Fitting a nanobody to a cold-shock domain

How does a binder hold a small surface where aromatic rings lie among charged and polar groups? Rings offer area to bury, but each polar group covered along with them gives up water and needs a new partner. The target here is a cold-shock DNA-binding domain protein from the Terrabacteria group, and the binder is a nanobody with three variable loops, CDR1 to CDR3.

Target sequence: MGRQNGTIKWYNFNKGYGFITREDETEIFVSYRSIEGNGYADLREGQKVSFDVETGQKGLEAVRVRVLD

Starting nanobody: QVQLQESGGGLVQAGGSLRLSCAASGTIRNASFMGWYRQAPGKERELVAGILRSGDTNYADSVKGRFTISRDNAKNTVYLQMNSLKPEDTAVYYCAVVFQEGEYSFKIDTYWGQGTQVTVSS

Predicted complex (target, then binder):
């Protein structure tokens, strides 16, 4: 799948995962392991991100996630 | 408020080892995430190693098998053991600590240290 944009819906910093709302309004799982740069430490409510999609152990997940300004 | 101070950086020859320490001015027992980041000249700051409150760890591919993150809650300190150092590891290393209020709230506090220089000569 090609690169997509979305917005962080919510994130649990204790467990290291959350969900992104995609442009088509579907949701996709994101692990802190997949957030590049220092964006995980500085995530904000409503944070816009770009990402690739891969199939993980529990379904589709966002990978190579980058925070957008 | 928590203040973070990194130490343990310096000049080392390739193949050598260093241990970085990040001392916190307050308790880190409840920190949601602690991490070591690095920034080389002309590059973005990147996550090198992270550890969640649960103990789950993550490493950049470039350091897997060579670097180990750990925490000592009694000393309010997080460590990065760096072995088999390469010139490509040359950077300023920063520690970061994230506290989240609740489980799904964006009420978070993030603290950064001022950095410690690591220089690996060939």
């Amino acid at each position: 799948m090609g690169r997509q944009n979305g917005t962080i819906k919510w994130y649990n910093f204790n467990k290291g995962y959350g969900f992104i709302t995609r442009e088509d309004e579907t949701e996709i799982f994101v692990s802190y392991r997949s957030i590049e740069g220092n964006g995980y430490a500085d995530l904000r409510e409503g944070q816009k991100v770009s990402f690739d999609v891969e199939t993980g152990q529990k379904g589709l997940e966002a990978v190579r996630v980058r925070v957008l300004d | 408020q928590v203040q973070l101070q990194e130490s343990g950086g310096g000049l080392v020859q390739a193949g050598g080892s260093l241990r970085l320490s990040c001392a916190a001015s307050g308790t880190i027992r409840n920190a949601s995430f602690m991490g070591w980041y690095r920034q080389a000249p002309g590059k973005e700051r990147e996550l090198v190693a992270g550890i969640l409150r649960s103990g789950d760890t993550n490493y950049a591919d470039s350091v897997k098998g060579r670097f180990t993150i750990s925490r000592d809650n009694a000393k309010n300190t997080v460590y990065l053991q760096m072995n088999s150092l390469k010139p490509e590891d040359t950077a300023v290393y920063y520690c970061a600590v994230v506290f989240q209020e609740g489980e799904y709230s964006f009420k978070i506090d993030t603290y950064w240290g001022q950095g410690t220089q690591v220089t690996v000569s060939s």

Residues are numbered sequentially along each chain, not by an antibody scheme. Every structure and every effect on binding described here is a computed prediction, not a measurement. Each mutant is made from, and compared with, the baseline, meaning the best design so far. All replacements are in the nanobody.

Q: What does Asp56Gln/Thr57Asp/Val98Phe/Phe106Leu do in CDR2 and CDR3?

A: It is predicted to be harmful, and the complex cannot be modelled reliably. In the baseline, Asp56 hydrogen-bonds to target Tyr32 and forms a salt bridge with target Arg33, to which Thr57 makes a backbone hydrogen bond. Val98 rests on target Phe13 and Ala41, and Phe106 on target Ile8, Leu43, Arg44 and Glu45. Lost charge pairing or crowding at 98 could each be responsible.

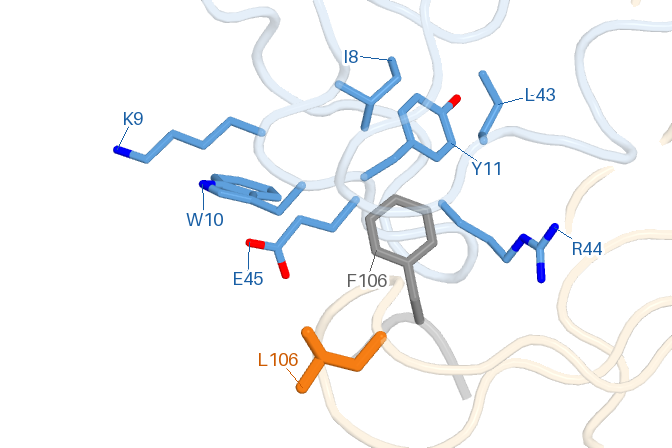
Phe106Leu near target Ile8, Leu43, Arg44 and Glu45, with the old side chain gray, the new one orange and target residues blue. Throughout, dashed lines are the polar contacts of just the one model drawn; only those that persist from model to model count as bonds in the text.

Q: How does Val98Ala/Ile108Thr fare in CDR3?

A: It ranks lower, with no dependable binding arrangement. Both original side chains lie against target Phe13. Alanine is smaller than valine and threonine more polar than isoleucine, so together they probably give that ring too little nonpolar cover.

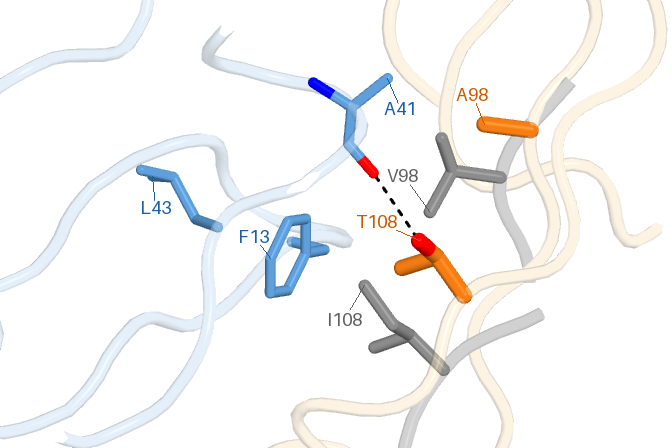
Ile108Thr and Val98Ala beside target Phe13, Ala41 and Leu43.

Q: What comes of Thr57Asp/Phe106Tyr/Ile108Pro?

A: The mutant is predicted to be neutral. Asp57 keeps the backbone hydrogen bond to target Arg33, and Pro108, also nonpolar, still meets target Phe13. Tyr106 loses the phenylalanine's contacts, and binder Gln100 loses its bond to the backbone of target Tyr11, which suggests that neither is essential.

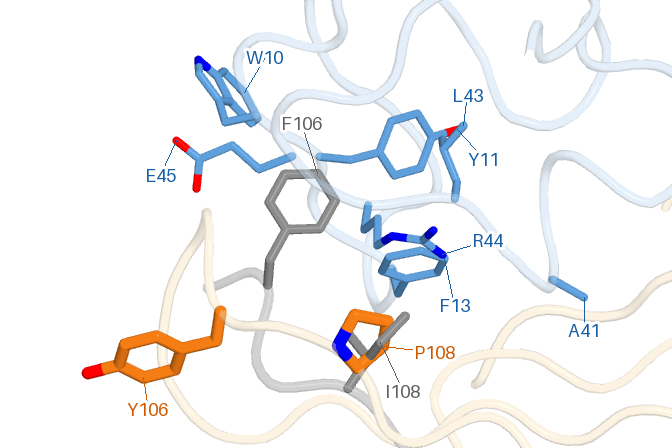
Phe106Tyr and Ile108Pro with target Phe13, Leu43, Arg44 and Glu45.

Q: What about Asn58Tyr/Tyr104Arg, in CDR2 and CDR3?

A: It ranks level with the baseline. Tyr58 lies against target Tyr32 and Arg33 as the asparagine does, but without the hydrogen bond to Arg33. Arg104 takes over the contact with target Trp10, plausibly because arginine's flat end can also lie along a ring.

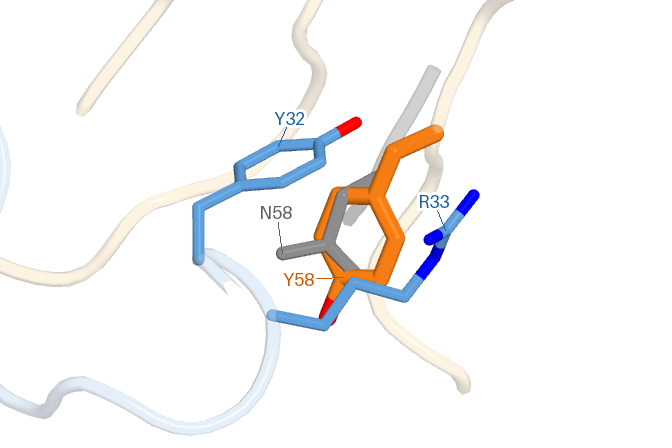
Asn58Tyr next to target Tyr32 and Arg33.

Q: Does Asp56Glu/Glu101Arg/Glu103Asp/Tyr104Thr change the picture?

A: It is predicted to be harmless, though no improvement. Glu56 keeps the salt bridge with target Arg33 but not the hydrogen bond to Tyr32, and binder Thr57 loses its backbone bond. In CDR3, position 101 stays off the target, Asp103 only grazes target Asn12, and Thr104 scarcely reaches target Trp10. A new contact between binder Phe106 and target Tyr11 may offset these losses.

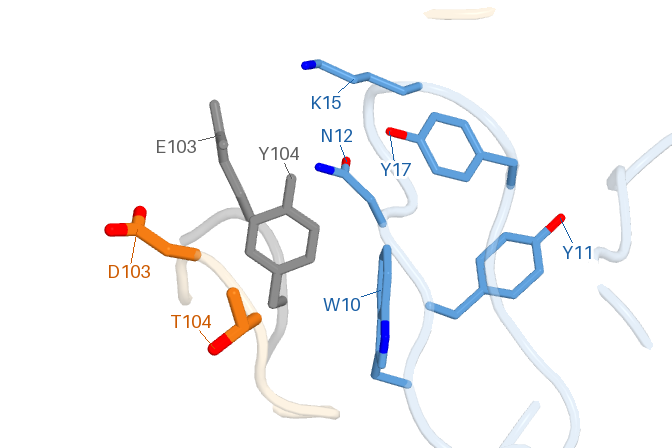
Tyr104Thr and Glu103Asp near target Trp10, Tyr11 and Asn12.

Q: And Arg53Gln/Gly102Phe/Glu103His?

A: The ranking stays about the same. In CDR2, position 53 brushes target Asn14 with either side chain. In CDR3, His103 just reaches target Asn12, and Phe102 finds no lasting partner. These positions sit at the rim, where changes in size or charge seem to matter little.

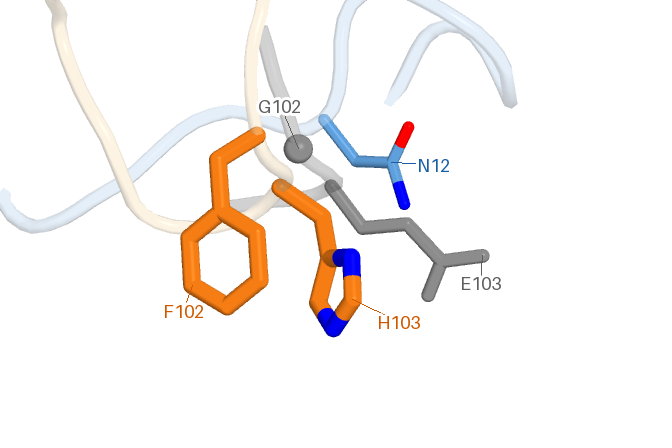
Glu103His and Gly102Phe with target Asn12.

Q: What happens with Phe33Trp/Asp56Glu/Asp109Tyr, one replacement in each loop?

A: This mutant is predicted to be beneficial and becomes the baseline. Phe33 lies against target Tyr32 and Tyr40; Trp33 keeps both, reaches target Ala41 and hydrogen-bonds to Tyr32. Glu56 now leans on Tyr32 in place of the aspartate's polar contacts, while Tyr109 has no stable contact.

Hydrogen bonds involving backbone also appear from binder Tyr37, Leu47 and Gly50 to target Ala41, Asn38 and Tyr32, respectively. Meanwhile binder Glu44, Arg45 and Leu52 let go of target Arg66, Asn38 and Lys15. Tryptophan's larger ring and NH group offer the likeliest explanation, though the replacement is not tested alone.

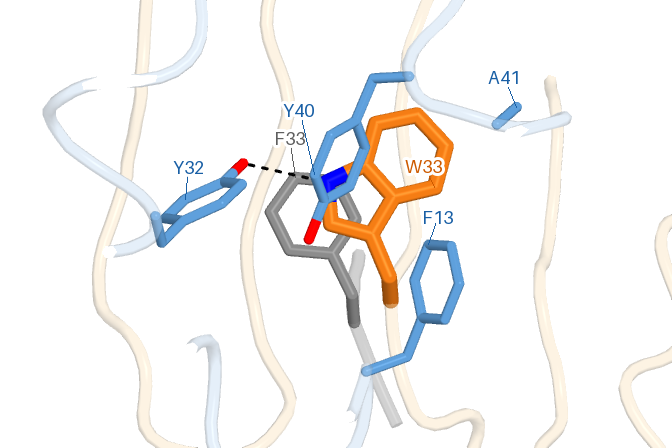
Phe33Trp among target Phe13, Tyr32, Tyr40 and Ala41.

Q: What follows from Trp33Phe/Ser54Asp/Glu103Asp/Lys107Arg?

A: It is predicted to be deleterious. Phe33 retains only target Tyr40, and the backbone bonds of binder Leu47 and Gly50 disappear. The shorter Asp103 gives up a backbone bond to target Asn12 and a salt bridge with Lys15, both present in this baseline. Positions 54 and 107 stay clear of the target. Salt bridges from binder Glu44 and Glu56 to target Arg66 and Arg33 return, apparently without making up the loss. This fits a role for Trp33, although position 103 may contribute.

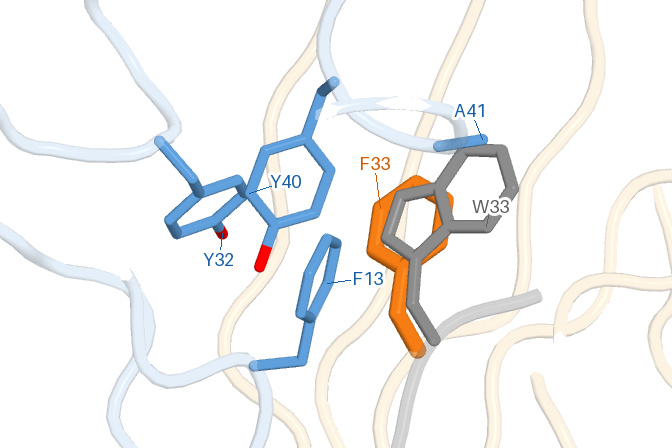
Trp33Phe with target Tyr32, Tyr40 and Ala41.

Q: How does Ser105Gly/Lys107Arg play out in CDR3?

A: It ranks higher, and both replacements are carried forward. Ser105 hydrogen-bonds to target Glu45, whereas Gly105 only skims target Tyr11, and neither residue at 107 holds a contact. The contacts do not explain the gain; glycine may let the loop adopt an easier shape.

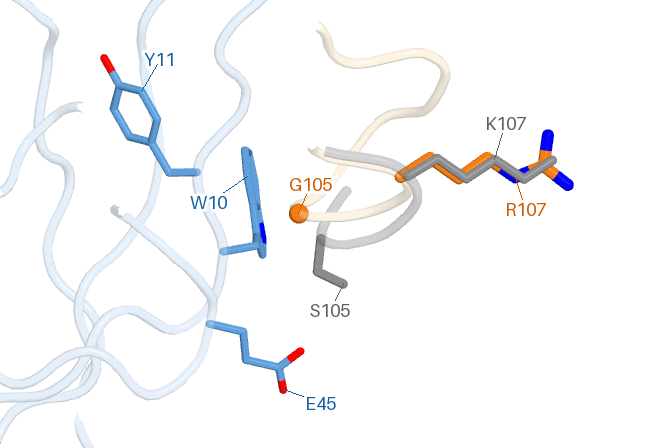
Ser105Gly and Lys107Arg near target Trp10, Tyr11 and Glu45.

Q: What is the effect of Gly50Glu/Gln100Asn/Glu103Asn?

A: The mutant is predicted to be very harmful, with no trustworthy model of the complex. Gly50 in CDR2 bonds through its backbone to target Tyr32, an approach that may leave no room for glutamate. Gln100 in CDR3 lies along target Asn12 and Phe13 and makes backbone-mediated hydrogen bonds with Phe13 and Asn14; asparagine, one carbon shorter, might fall short. Glu103 is marginal in this baseline and a less likely cause.

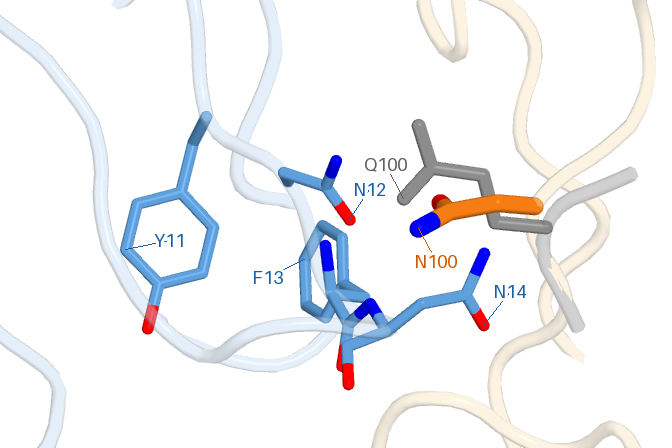
Gln100Asn laid onto the earlier design's pose, with target Asn12, Phe13 and Asn14.

Q: Where does Ser54Asp/Phe106Ile land?

A: It ranks alongside the baseline. Position 54 in CDR2 has no persistent contact before or after. Phe106 in CDR3 has by now left its original partners, and isoleucine finds none, so there seems little to gain or lose.

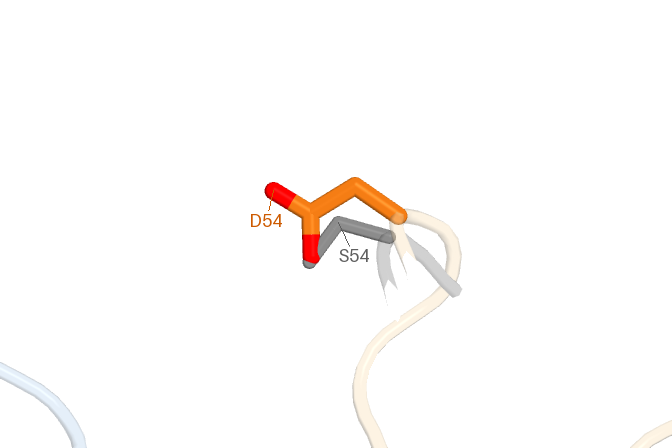
Ser54Asp, with no target residue close enough to be drawn.

Q: What about Arg29Ser/Phe106Ile?

A: This pair is predicted to be neutral. Neither position engages the target with its old or new side chain, which probably explains why removing a positive charge from CDR1 goes unnoticed.

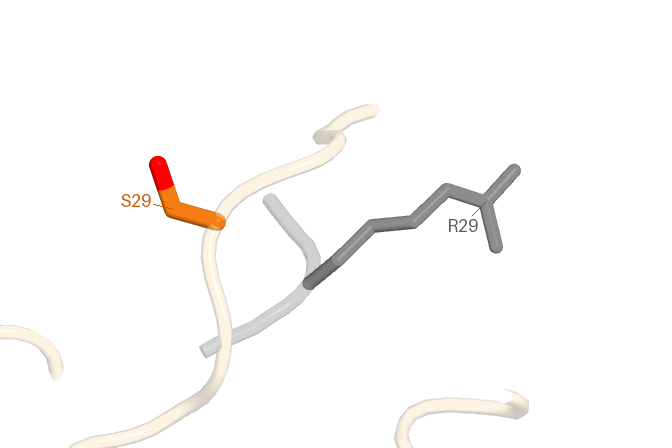
Arg29Ser, with no target residue near enough to be shown.

Q: How does the interface respond to Gly50Met/Thr57Val/Val98Asp?

A: The mutant ranks far lower, and its placement on the target becomes uncertain. Methionine adds bulk where Gly50 approaches target Tyr32, and aspartate puts a charge where Val98 covers target Phe13 and Ala41. Either could be costly, since burying an unpaired carboxylate is as unfavorable as it is to crowd a tight fit. Thr57 merely brushes Tyr32 in the baseline.

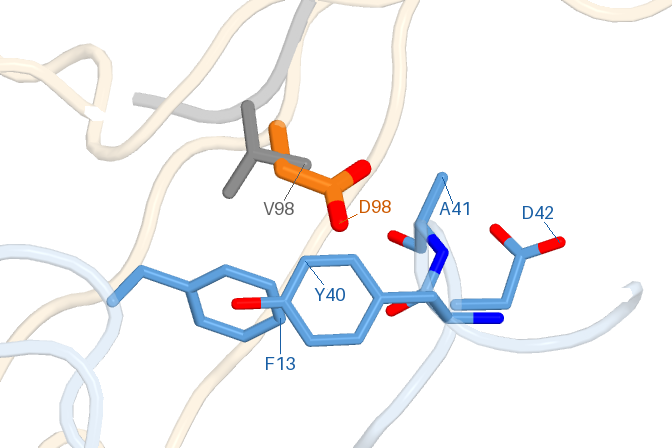
Val98Asp laid onto the earlier design's pose, with target Phe13, Tyr40 and Ala41.

Q: What does Gly50Asn/Glu56Ile do within CDR2?

A: It is predicted to be strongly deleterious, and no convincing complex emerges. Both original residues touch target Tyr32, Gly50 through its backbone bond and Glu56 by packing. Charged, nonpolar and polar replacements of Gly50 have now all accompanied large losses, which points to a lack of space. The branched Ile56 may share the blame.

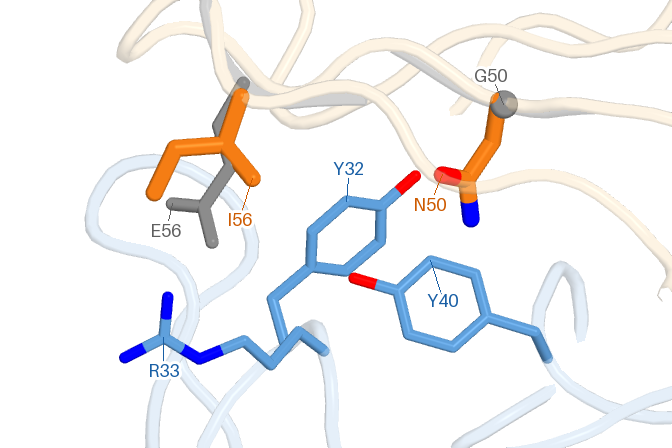
Glu56Ile and Gly50Asn laid onto the earlier design's pose, with target Tyr32, Arg33 and Tyr40.

Q: How does Arg29Ser/Ser54Asp/Glu56Tyr/Gly102Ser turn out?

A: It is predicted to be helpful, and all four replacements enter the baseline. Where Glu56 meets only target Tyr32, Tyr56 lies against both Tyr32 and Arg33, as suits a broad ring that can pair with another ring or with arginine. Binder Asn58 gains a hydrogen bond to Tyr32 and loses one to the backbone of target Ile35, while binder Tyr37 stops packing against target Asn38.

Ser29 and Asp54 make no stable contact and appeared earlier in neutral mutants, and Ser102 only grazes target Asn14, as glycine does. Tyr56 is thus the probable, though unproven, source of the gain.

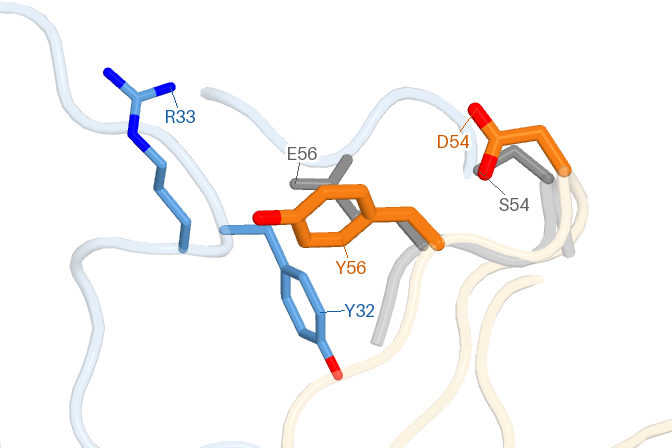
Glu56Tyr and Ser54Asp with target Tyr32 and Arg33.

Q: What comes of Tyr104Ile/Gly105Thr in CDR3?

A: The mutant is predicted to be harmless, with no clear gain. Ile104 drops the tyrosine's faint contact with target Trp10, while Thr105 settles against that ring. Binder Glu103 gains a hydrogen bond to target Asn12, and Gln100 stops packing against target Phe13. These exchanges appear to cancel.

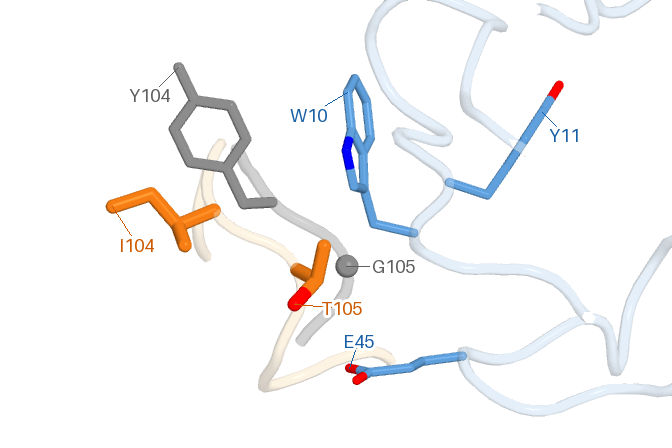
Gly105Thr and Tyr104Ile near target Trp10, Tyr11 and Glu45.

Q: What happens with Arg53Ser/Asn58Ile/Ala96Ile/Val98Met?

A: It ranks much lower and cannot be placed with confidence. In this baseline, Arg53 hydrogen-bonds to target Asn14 and Asn58 to target Tyr32; serine is probably too short for the first bond, and isoleucine's side chain cannot make the second. Ile96 and Met98 both add bulk near target Ala41. Lost bonds and crowding cannot be told apart here.

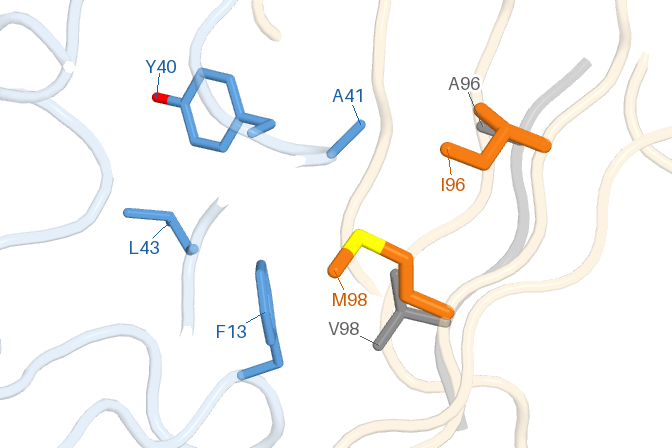
Val98Met and Ala96Ile with target Phe13, Tyr40, Ala41 and Leu43.

Q: How does Tyr56Val/Val98Tyr/Thr110Arg fare?

A: It is predicted to be highly deleterious, leaving no credible binding arrangement. Valine removes the ring that spans target Tyr32 and Arg33, and Tyr98 may overfill the space by target Phe13 and Ala41. Thr110 in CDR3 rests on Ala41 and hydrogen-bonds to its backbone and to target Arg44, so arginine there would bring like charges together. Any of the three could account for the loss.

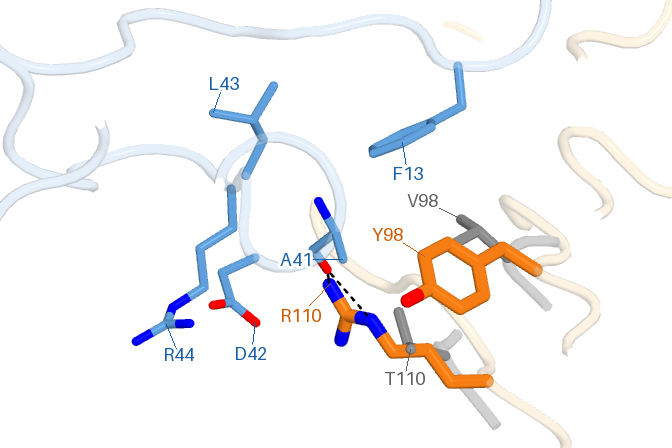
Thr110Arg and Val98Tyr near target Phe13, Ala41 and Arg44.

Q: What is the result of Trp33Phe/Tyr104Thr/Tyr109Asp?

A: The mutant ranks far lower, without a reliable model of the complex. Phenylalanine cannot supply Trp33's hydrogen bond to target Tyr32 and offers less surface to Tyr40 and Ala41. Tyr104 and Tyr109 only skim target Trp10 and Arg44. Trp33Phe is the leading suspect, but the earlier mutant carrying it suffered less, so the other replacements or the changed baseline may matter too.

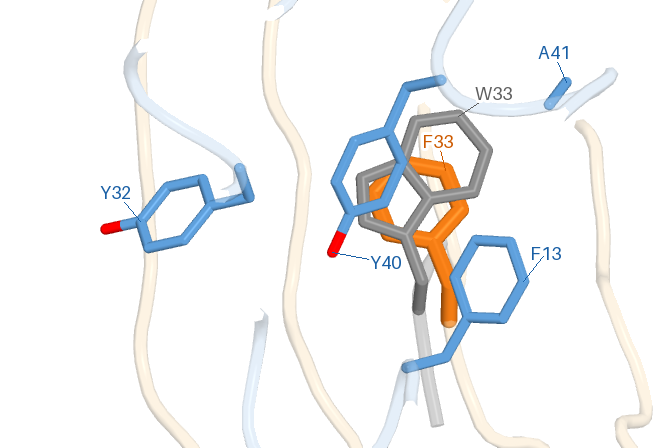
Trp33Phe beside target Phe13, Tyr32, Tyr40 and Ala41.

The best design overall carries Arg29Ser/Phe33Trp/Ser54Asp/Asp56Tyr/Gly102Ser/Ser105Gly/Lys107Arg/Asp109Tyr. It ranks far higher than the starting nanobody, and its interface is predicted with confidence.

Final nanobody: QVQLQESGGGLVQAGGSLRLSCAASGTISNASWMGWYRQAPGKERELVAGILRDGYTNYADSVKGRFTISRDNAKNTVYLQMNSLKPEDTAVYYCAVVFQESEYGFRIYTYWGQGTQVTVSS

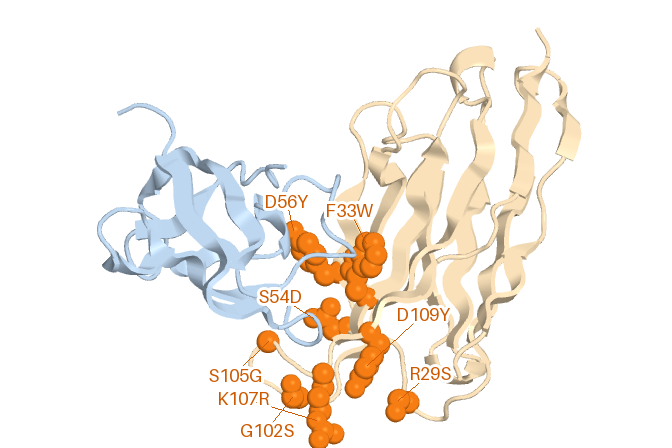
The whole final complex, with the target pale blue, the binder pale orange and side chains that differ from the start as orange spheres.

What, then, does this target want? The predictions favor close cover of two patches, although grouped replacements leave each individual preference an inference. Around target Tyr32, Arg33 and Tyr40, they favor tryptophan at binder position 33, for its large ring and hydrogen-bond donor, tyrosine at 56 and glycine at 50. Binder Leu52 and Asn58 add packing and a hydrogen bond.

Around target Phe13 and Ala41, they favor the compact, nonpolar valine at 98 and a nonpolar residue at 108. Binder Ser32, Arg53 and Gln100 supply hydrogen bonds to the target's Phe13–Asn14 loop, and Tyr37 and Thr110 to the backbone of Ala41. Binder positions 29, 54, 102 to 104 and 106 appear more forgiving.

The predictions argue against adding a side chain at 50, returning 33 to phenylalanine, or making 98 larger, smaller or charged. They also give little reason to preserve the starting salt bridges at the expense of a close aromatic fit.